# A nanobody against a nuclear transport factor 2 family protein

The target is a nuclear transport factor 2 family protein from Macrococcus. The nanobody covers a surface where strands, bearing aromatic and aliphatic side chains, run beside a helix. An acidic turn and a pair of arginines add charge to this patch.

Target sequence: MAYINFIMGWKNQDLQVLKEICDPGLKVFFVDSDNQQIEYDYHQFINLLDIRFQNVQDWQFDIINRYNRYDEELILSNVTRENSQQELIEPLAFCIFTFKKSKEPKLIRMYMETKLNQQKY

Starting nanobody: QVQLVESVGGLVQPGDSLRLSCAASGPTSGIMAMAWFRQVPGKEREFVSHISVVDVTKYADSVEGRFTISRDSAKRTVYLQMNTLAPEDTAAYYCAASDSELLSSSSIDEVDSWGQGTLVTVSS

The two are predicted to dock like this:
């Protein structure tokens, strides 16, 4: 399953694996609380991960569900992230990873909501 | 802890330009985005512009086309070029830094570090 290799590549902070699994036409979407969308392309996303992977971090992926449509598989996951001092940096994010079904499945789209279930005080 | 130092603002006339800078120091490796916010007394601090470490930019509708955000990664510095200034742009301008790529007007709670602010006055 392509999503397992993608998740393991991410957890291992293995940028080369992620470069191979991500489709060159990848779109990554982040939505802010003003209901405005920020979009990254393949190179921007890979460069972001390259910078973030300069520090070892503990990534946890909790797969909620999987859906299929036509030639796509959608993987719904909760994601958390701690830094090397075990401080919770991303307490809860929700992601949708969309893979194109093929002999060599590629990640073609990613959607992310961050900082879920946080209280303001 | 990260410290942010804004350049001195100024008093300018309508239609003038002004460039702000903000230098980050300390443990800056966790910074994924830097931004500018502004605040008029009696109002909430509002988003102006952000730039991520991969140069993805975003602007508030009120400044798009007039303001340009940029950065110098080697100096850990972000700039705000403000053109065609109007009295409505009069505010205290604050530099912000975050481990989040999603800095916007409603993402103020995701700011990890603030500058002390610099006053920009556009005469009416």
């Amino acid at each position: 399953m392509a999503y397992i290799n993608f998740i393991m590549g991410w957890k291992n902070q293995d940028l080369q694996v992620l470069k191979e699994i991500c489709d060159p036409g990848l779109k990554v979407f982040f939505v802010d609380s003003d209901n405005q969308q920020i979009e990254y392309d393949y190179h921007q996303f890979i460069n972001l991960l390259d910078i973030r992977f300069q520090n070892v971090q503990d990534w946890q992926f909790d797969i909620i569900n999987r859906y299929n449509r036509y030639d796509e598989e959608l993987i719904l996951s909760n994601v958390t992230r701690e830094n090397s001092q075990q401080e919770l940096i991303e307490p809860l994010a929700f992601c949708i990873f969309t893979f194109k079904k093929s002999k060599e499945p590629k990640l073609i789209r990613m959607y992310m909501e961050t900082k879920l279930n946080q209280q303001k005080y | 802890q990260v410290q942010l130092v804004e350049s001195v603002g100024g008093l300018v006339q309508p239609g003038d330009s002004l460039r702000l800078s903000c230098a980050a120091s300390g443990p800056t490796s966790g910074i994924m985005a830097m931004a500018w916010f502004r605040q008029v007394p009696g109002k909430e601090r509002e988003f102006v512009s952000h730039i991520s470490v991969v140069d993805v930019t975003k602007y508030a509708d009120s400044v798009e086309g007039r303001f340009t955000i940029s950065r110098d990664s080697a100096k850990r510095t972000v700039y705000l070029q403000m053109n065609t200034l109007a009295p409505e742009d009069t505010a205290a301008y604050y530099c912000a830094a975050s481990d989040s790529e999603l800095l916007s007007s409603s993402s103020i709670d995701e700011v990890d570090s603030w500058g002390q602010g610099t006053l920009v006055t556009v005469s009416s």

Numbering is sequential along each chain and follows no antibody scheme. Nothing here is measured: all structures and outcomes are computational, predicted by a model. Each candidate carries swaps made on the template, the best design so far, and is compared with it. Swaps always refer to binder residues.

## CDR2 and the surface around target Tyr40

V56L/S104Q ranks worse than the starting design. In the template, binder Val56 rests against target Tyr40, while Ser104 in CDR3 only grazes target Asp32 and Asp34. Both swaps add bulk, but the model cannot place this candidate reliably, so its new contacts are unknown.

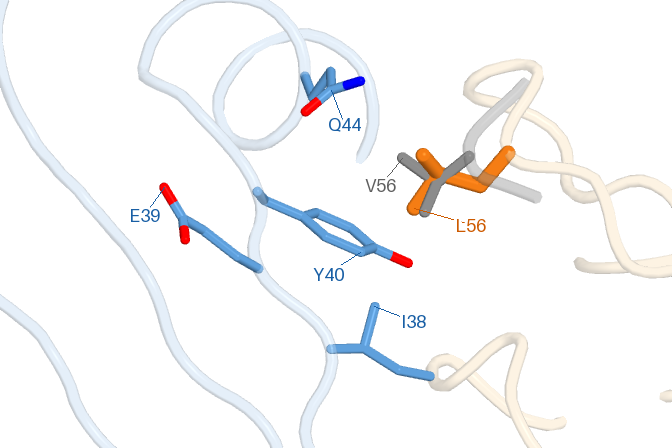
V56L is shown with the old side chain in gray, the new one in orange, and target Ile38, Glu39, Tyr40 and Gln44 in blue. Throughout, dashed lines are the polar contacts of just the one model drawn; the discussion ignores those that don't recur across predictions.

S29G/V56T is predicted to weaken binding. Glycine removes a CDR1 side chain that brushes target Asn55. Threonine keeps the shape of Val56 but brings a hydroxyl to its contact with target Tyr40, where a nonpolar group may fit better. No dependable structure is available to check this.

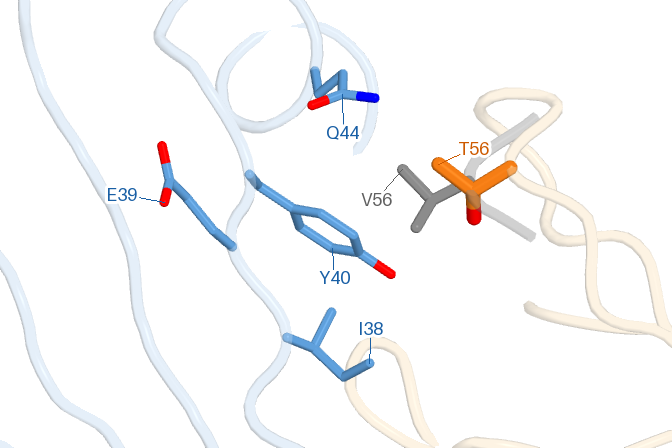
V56T is shown beside target Ile38, Glu39, Tyr40 and Gln44.

For V54T/D109W, the predicted effect is negative. Binder Val54 sits among target Tyr40, Asn47 and Leu48, and Asp109 in CDR3 forms a salt bridge with target Lys120. The candidate's placement is uncertain, and either the added polarity or the lost charge could be responsible.

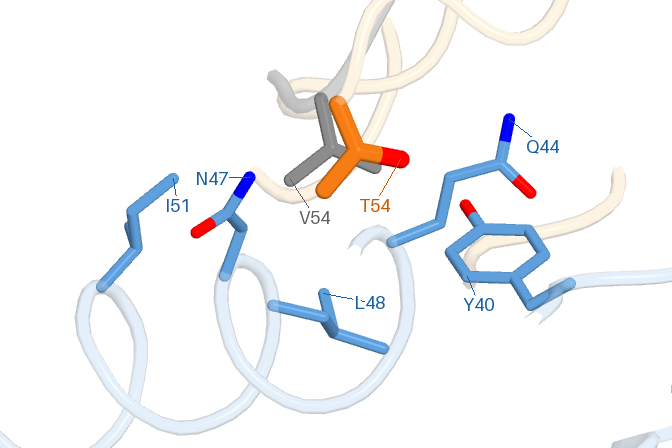
V54T is shown among target Tyr40, Gln44, Asn47, Leu48 and Ile51.

## CDR3 and the strands around target Asp32

V53A/E110K ranks better and becomes the template. Binder Glu110 lies against target Lys115. Lysine keeps that contact and adds a salt bridge to target Asp32 and a hydrogen bond to Thr114. In CDR2, the smaller Ala53 loosens the contact with target Ile51, while binder Met32, Ser52 and Glu101 gain contacts with target Leu48, Tyr40 and Phe30, respectively. Reversing the charge near Asp32 plausibly helps, though the two swaps cannot be separated.

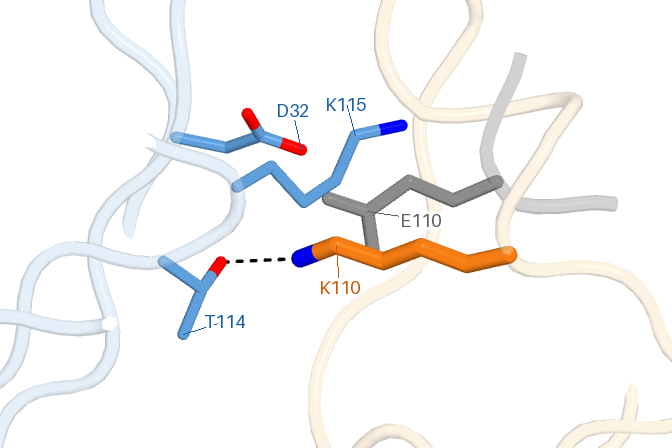
E110K is shown with target Asp32, Thr114 and Lys115.

The calculation disfavors D109S/K110S. Binder position 109 is peripheral in this template and remains so as serine. Ser110, however, loses the lysine's bonds to target Asp32 and Thr114 and only skims Lys115. These losses, with others along the strands, may outweigh the hydrogen bonds that binder Ser104 gains to target Asp32 and Asp34.

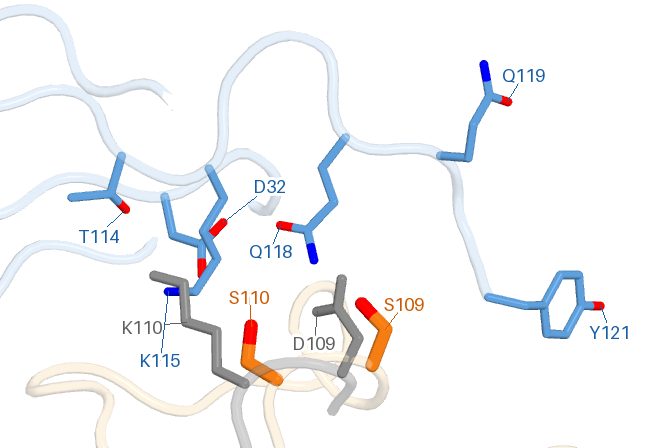
D109S/K110S is shown with target Asp32, Thr114, Lys115, Gln118, Gln119 and Tyr121.

S52L/S104E is far less likely to bind, by the model. In the template, Ser52 of CDR2 meets target Tyr40 and Ser104 meets target Gln36. Leucine may crowd the tyrosine, and glutamate may be repelled by target Asp32 and Asp34. Both ideas are inferences, since the candidate has no reliable modelled arrangement.

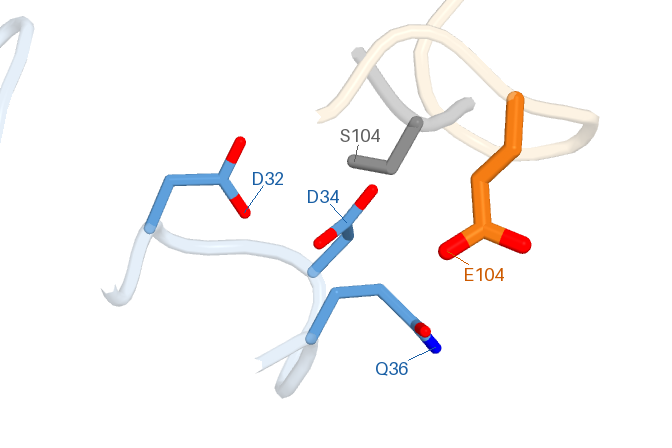
S104E is shown near target Asp32, Asp34 and Gln36.

L102I/D109S is predicted to strengthen binding, and both swaps are carried forward. Binder Leu102 lies across target Val31, Gln36, Gln37 and Ile38. Isoleucine keeps the latter three and reaches Phe30 and Asp32, while Ser109 makes no lasting contact. Hydrogen bonds also appear from binder Ser52 to target Tyr40 and from binder Ser106 to target Asp34. Branching closer to the backbone may suit these strands, although isoleucine is not tested alone.

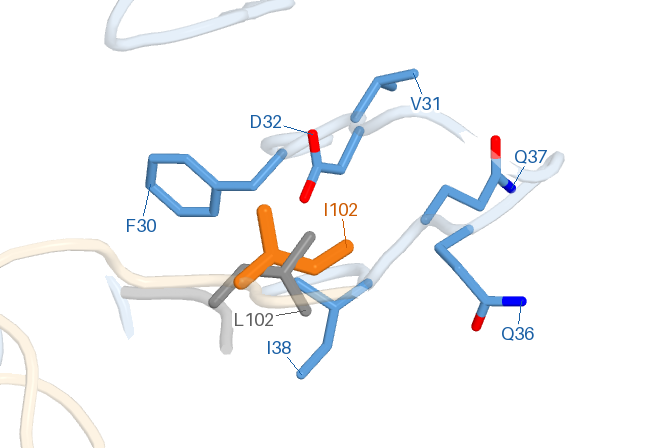
L102I is shown against target Phe30, Val31, Asp32, Gln36, Gln37 and Ile38.

## The rim and the target helix

T57V/I108Q is favored by the calculation and becomes the template. Binder Thr57 in CDR2 and Ile108 in CDR3 make only glancing contact with target Ile38 and Lys120, respectively, and neither replacement touches the target consistently. Binder Ser104 gains a hydrogen bond to target Asp34, but contacts at the swapped positions do not explain the result.

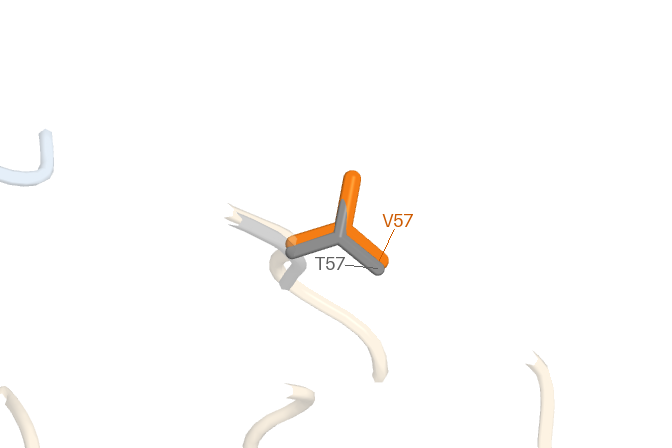
T57V is shown with no target residue close enough to be drawn.

K58T/D99E ranks far worse. Lys58 in CDR2 leans on target Ile38. Asp99 in CDR3 forms salt bridges with target Arg52 and Arg81, plus a backbone hydrogen bond with Arg52. Glutamate keeps the charge but is longer, which could upset that geometry. The model finds no trustworthy placement, leaving the cause open.

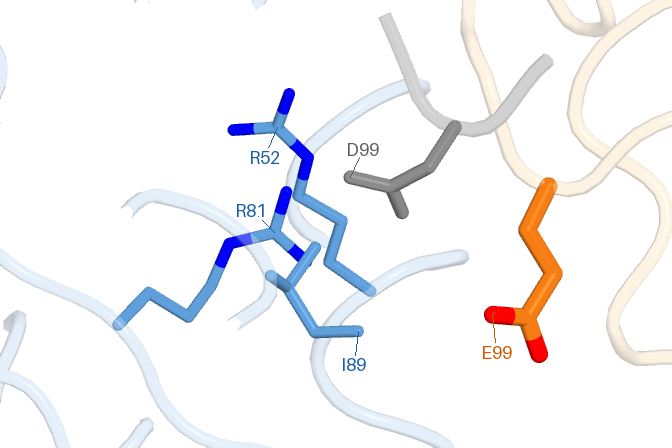
D99E is shown with target Arg52, Arg81 and Ile89.

The predicted effect of S29Q/A53W is strongly negative. Binder Ser29 hydrogen-bonds to target Asn55 in this template, and Ala53 sits just within reach of target Ile51. Tryptophan may be too large beside the helix, and glutamine may overshoot the asparagine, but the complex is too uncertain to show either.

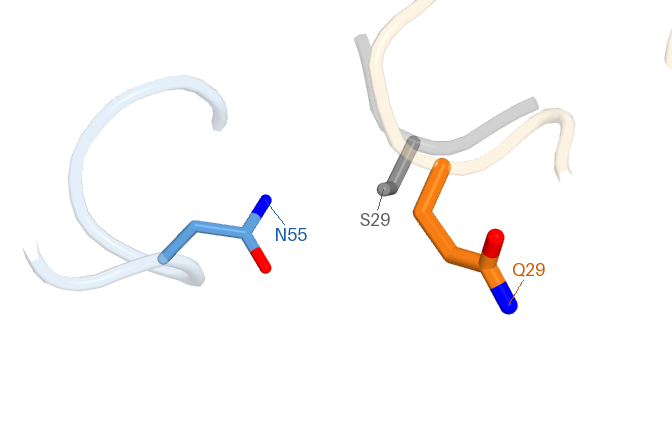
S29Q is shown near target Asn55, with the variant laid onto the earlier design's pose.

## The acidic turn and the nonpolar patch

S100T/S105W is strongly disfavored by the calculation. In CDR3, Thr100 turns a faint contact with target Thr114 into a hydrogen bond, and Trp105 retains the backbone bond to target Asp34. Elsewhere, binder Ile102 loses target Phe30, and Ser104 loses backbone-mediated bonds with target Asp32 and Ser33. The extra bulk seems to shift the loop at its neighbors' expense.

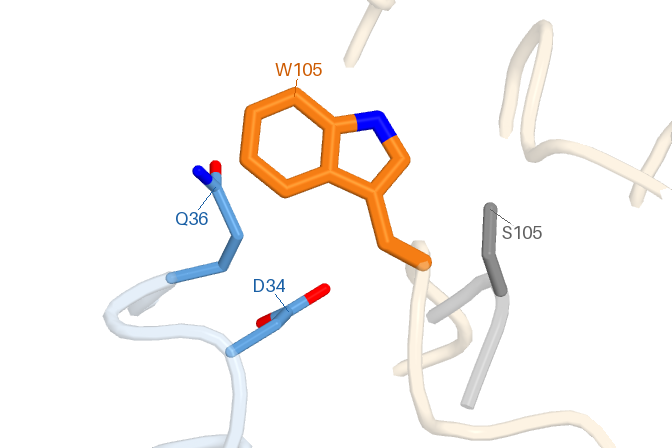
S105W is shown beside target Asp34 and Gln36.

A53L/E101W is predicted to weaken binding greatly. Leu53 presses more closely on target Ile51, and Trp101 in CDR3 adds target Phe45 and Leu49 to the glutamate's contacts with Phe30 and Leu48. However, target Arg52 loses its salt bridges to both binder Glu101 and Asp99. More nonpolar contact apparently does not make up for leaving this arginine without its partners.

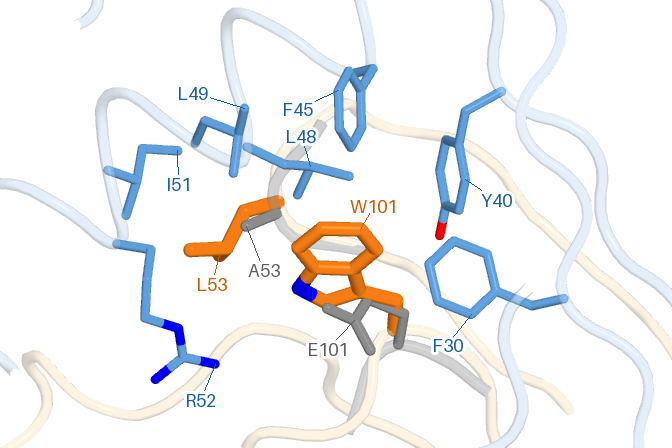
A53L/E101W is shown with target Phe30, Tyr40, Phe45, Leu48, Leu49, Ile51 and Arg52.

With I102V/S106M, the nanobody ranks far worse. The shorter Val102 keeps target Phe30, Asp32 and Ile38 but gives up Val31, Gln36 and Gln37. Met106 trades the serine's hydrogen bonds to target Asp34 for contact with Ser33, and binder Ser104 and Ser105 also lose contacts with Asp34. Reduced coverage of the strands and a looser hold on the turn may both contribute.

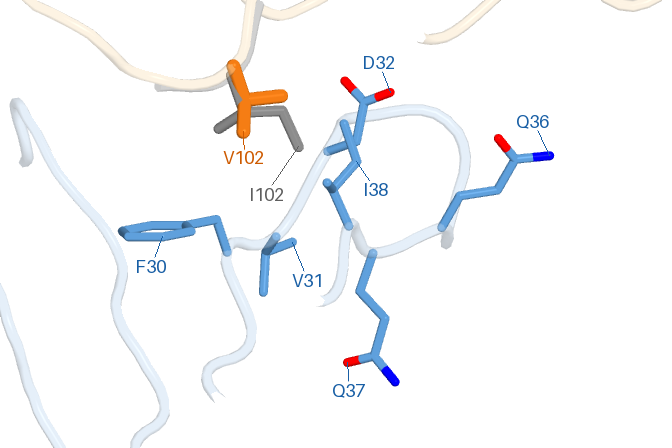
I102V is shown against target Phe30, Val31, Asp32, Gln36, Gln37 and Ile38.

## Around target Ile38 and Lys115

K58T/K110A leaves predicted binding about unchanged, and the template stays. Thr58 preserves the contact with target Ile38. Ala110 still meets target Lys115 but loses the bonds to Asp32 and Thr114. New contacts, including a salt bridge from binder framework Glu44 to target Lys120, may compensate. Lys110 thus appears dispensable here, and the tolerance of K58T points to D99E as the likelier problem in K58T/D99E.

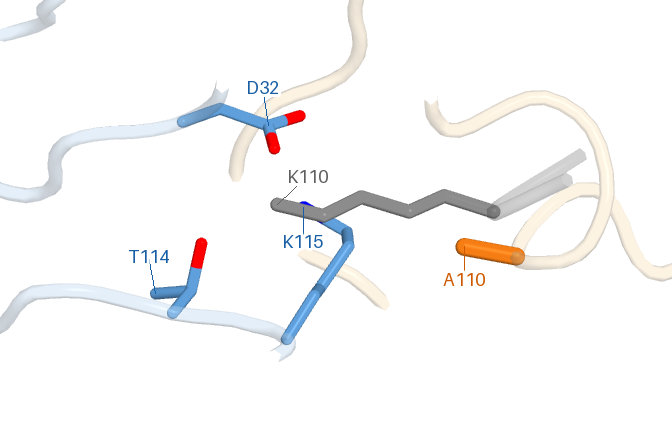
K110A is shown with target Asp32, Thr114 and Lys115.

By the model, V56I/S100N is much less likely to bind. Binder Val56 nestles among target Ile38, Tyr40 and Gln44, while Ser100 lies at the edge of target Thr114 and Lys115. The candidate cannot be placed with confidence, as with leucine and threonine at position 56. This suggests a close fit for valine, although each replacement comes with a second swap.

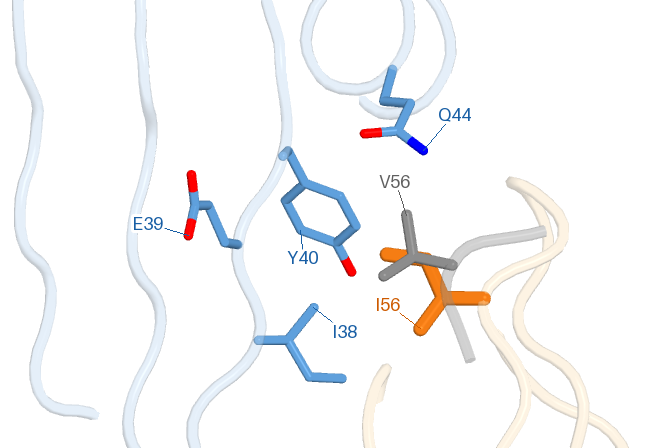
V56I is shown beside target Ile38, Glu39, Tyr40 and Gln44.

M32L/K110D has a large negative predicted effect. In CDR1, Leu32 keeps the methionine's contacts with target Leu48, Ile51 and Arg52. Asp110 retains target Lys115 but loses Asp32 and Thr114, and the bridge from binder Asp99 to target Arg52 also disappears. Since alanine is tolerated at 110, repulsion from target Asp32 is a plausible cause, though leucine may contribute.

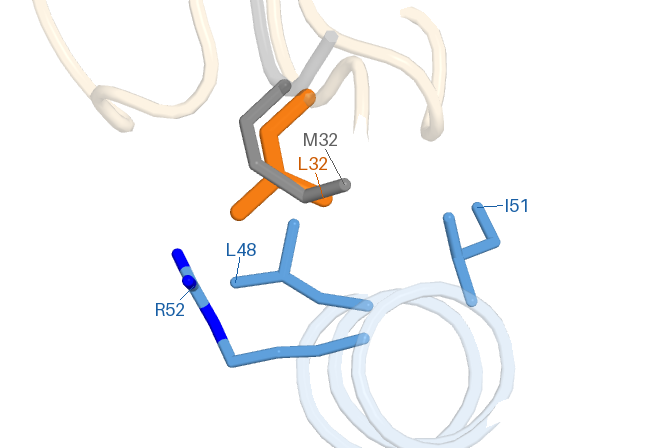
M32L is shown against target Leu48, Ile51 and Arg52.

H50V/S105T ranks far below the template. His50 in CDR2 rests on target Ile38, whereas valine makes no persistent contact. Thr105 keeps the backbone hydrogen bond to target Asp34. The lost histidine contact may matter, but the contacts hardly explain so large a drop.

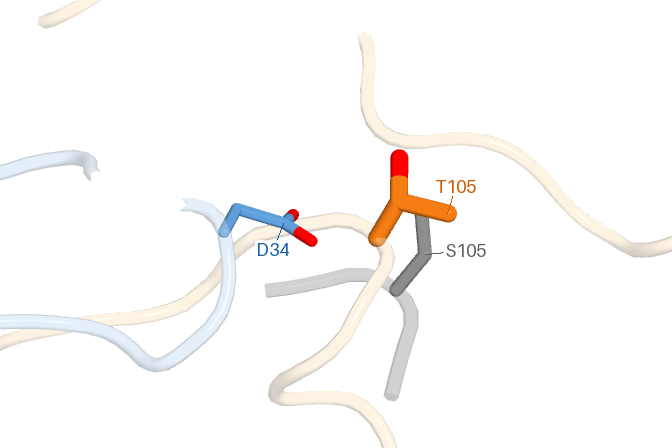
S105T is shown beside target Asp34.

## The interface as a whole

The best design comes from the T57V/I108Q candidate and carries V53A/T57V/L102I/I108Q/D109S/E110K. It ranks far better than the start, and its predicted interface is moderately confident.

Final nanobody: QVQLVESVGGLVQPGDSLRLSCAASGPTSGIMAMAWFRQVPGKEREFVSHISAVDVVKYADSVEGRFTISRDSAKRTVYLQMNTLAPEDTAAYYCAASDSEILSSSSQSKVDSWGQGTLVTVSS

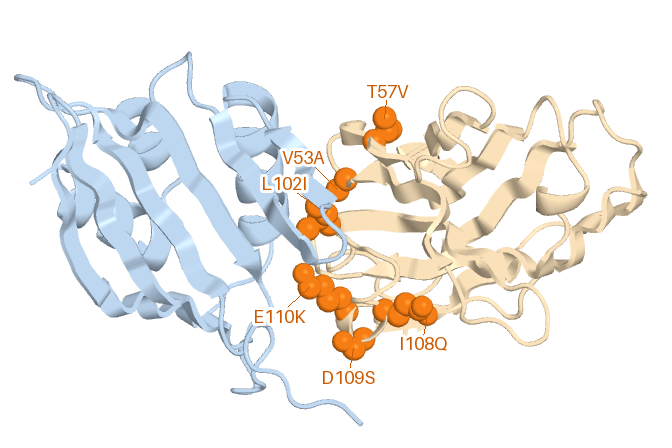
The final complex is shown with the target in pale blue, the binder in pale orange, and side chains that differ from the start as orange spheres.

Because the swaps come in pairs, preferences at single positions remain inferences. The predictions favor closely fitted nonpolar side chains on the binder: Ile102 across the strands at target Phe30 and Ile38, Val54 and Val56 around target Tyr40, and Met32 on the helix, with a small residue at 53 and His50 kept against target Ile38.

They also favor matched polar groups. Binder Asp99 pairs with target Arg52 and Arg81, and binder Glu101 with Arg52. The binder's serines at 104 to 107 hydrogen-bond to the acidic turn, and Lys110 suits target Asp32, although alanine can be tolerated there.

The predictions argue against acidic residues at binder positions 104 and 110, added bulk at 52, 53 or the serines facing the turn, and changes in the size or polarity of Val56. They also disfavor giving up the salt bridges to target Arg52 for a larger nonpolar contact.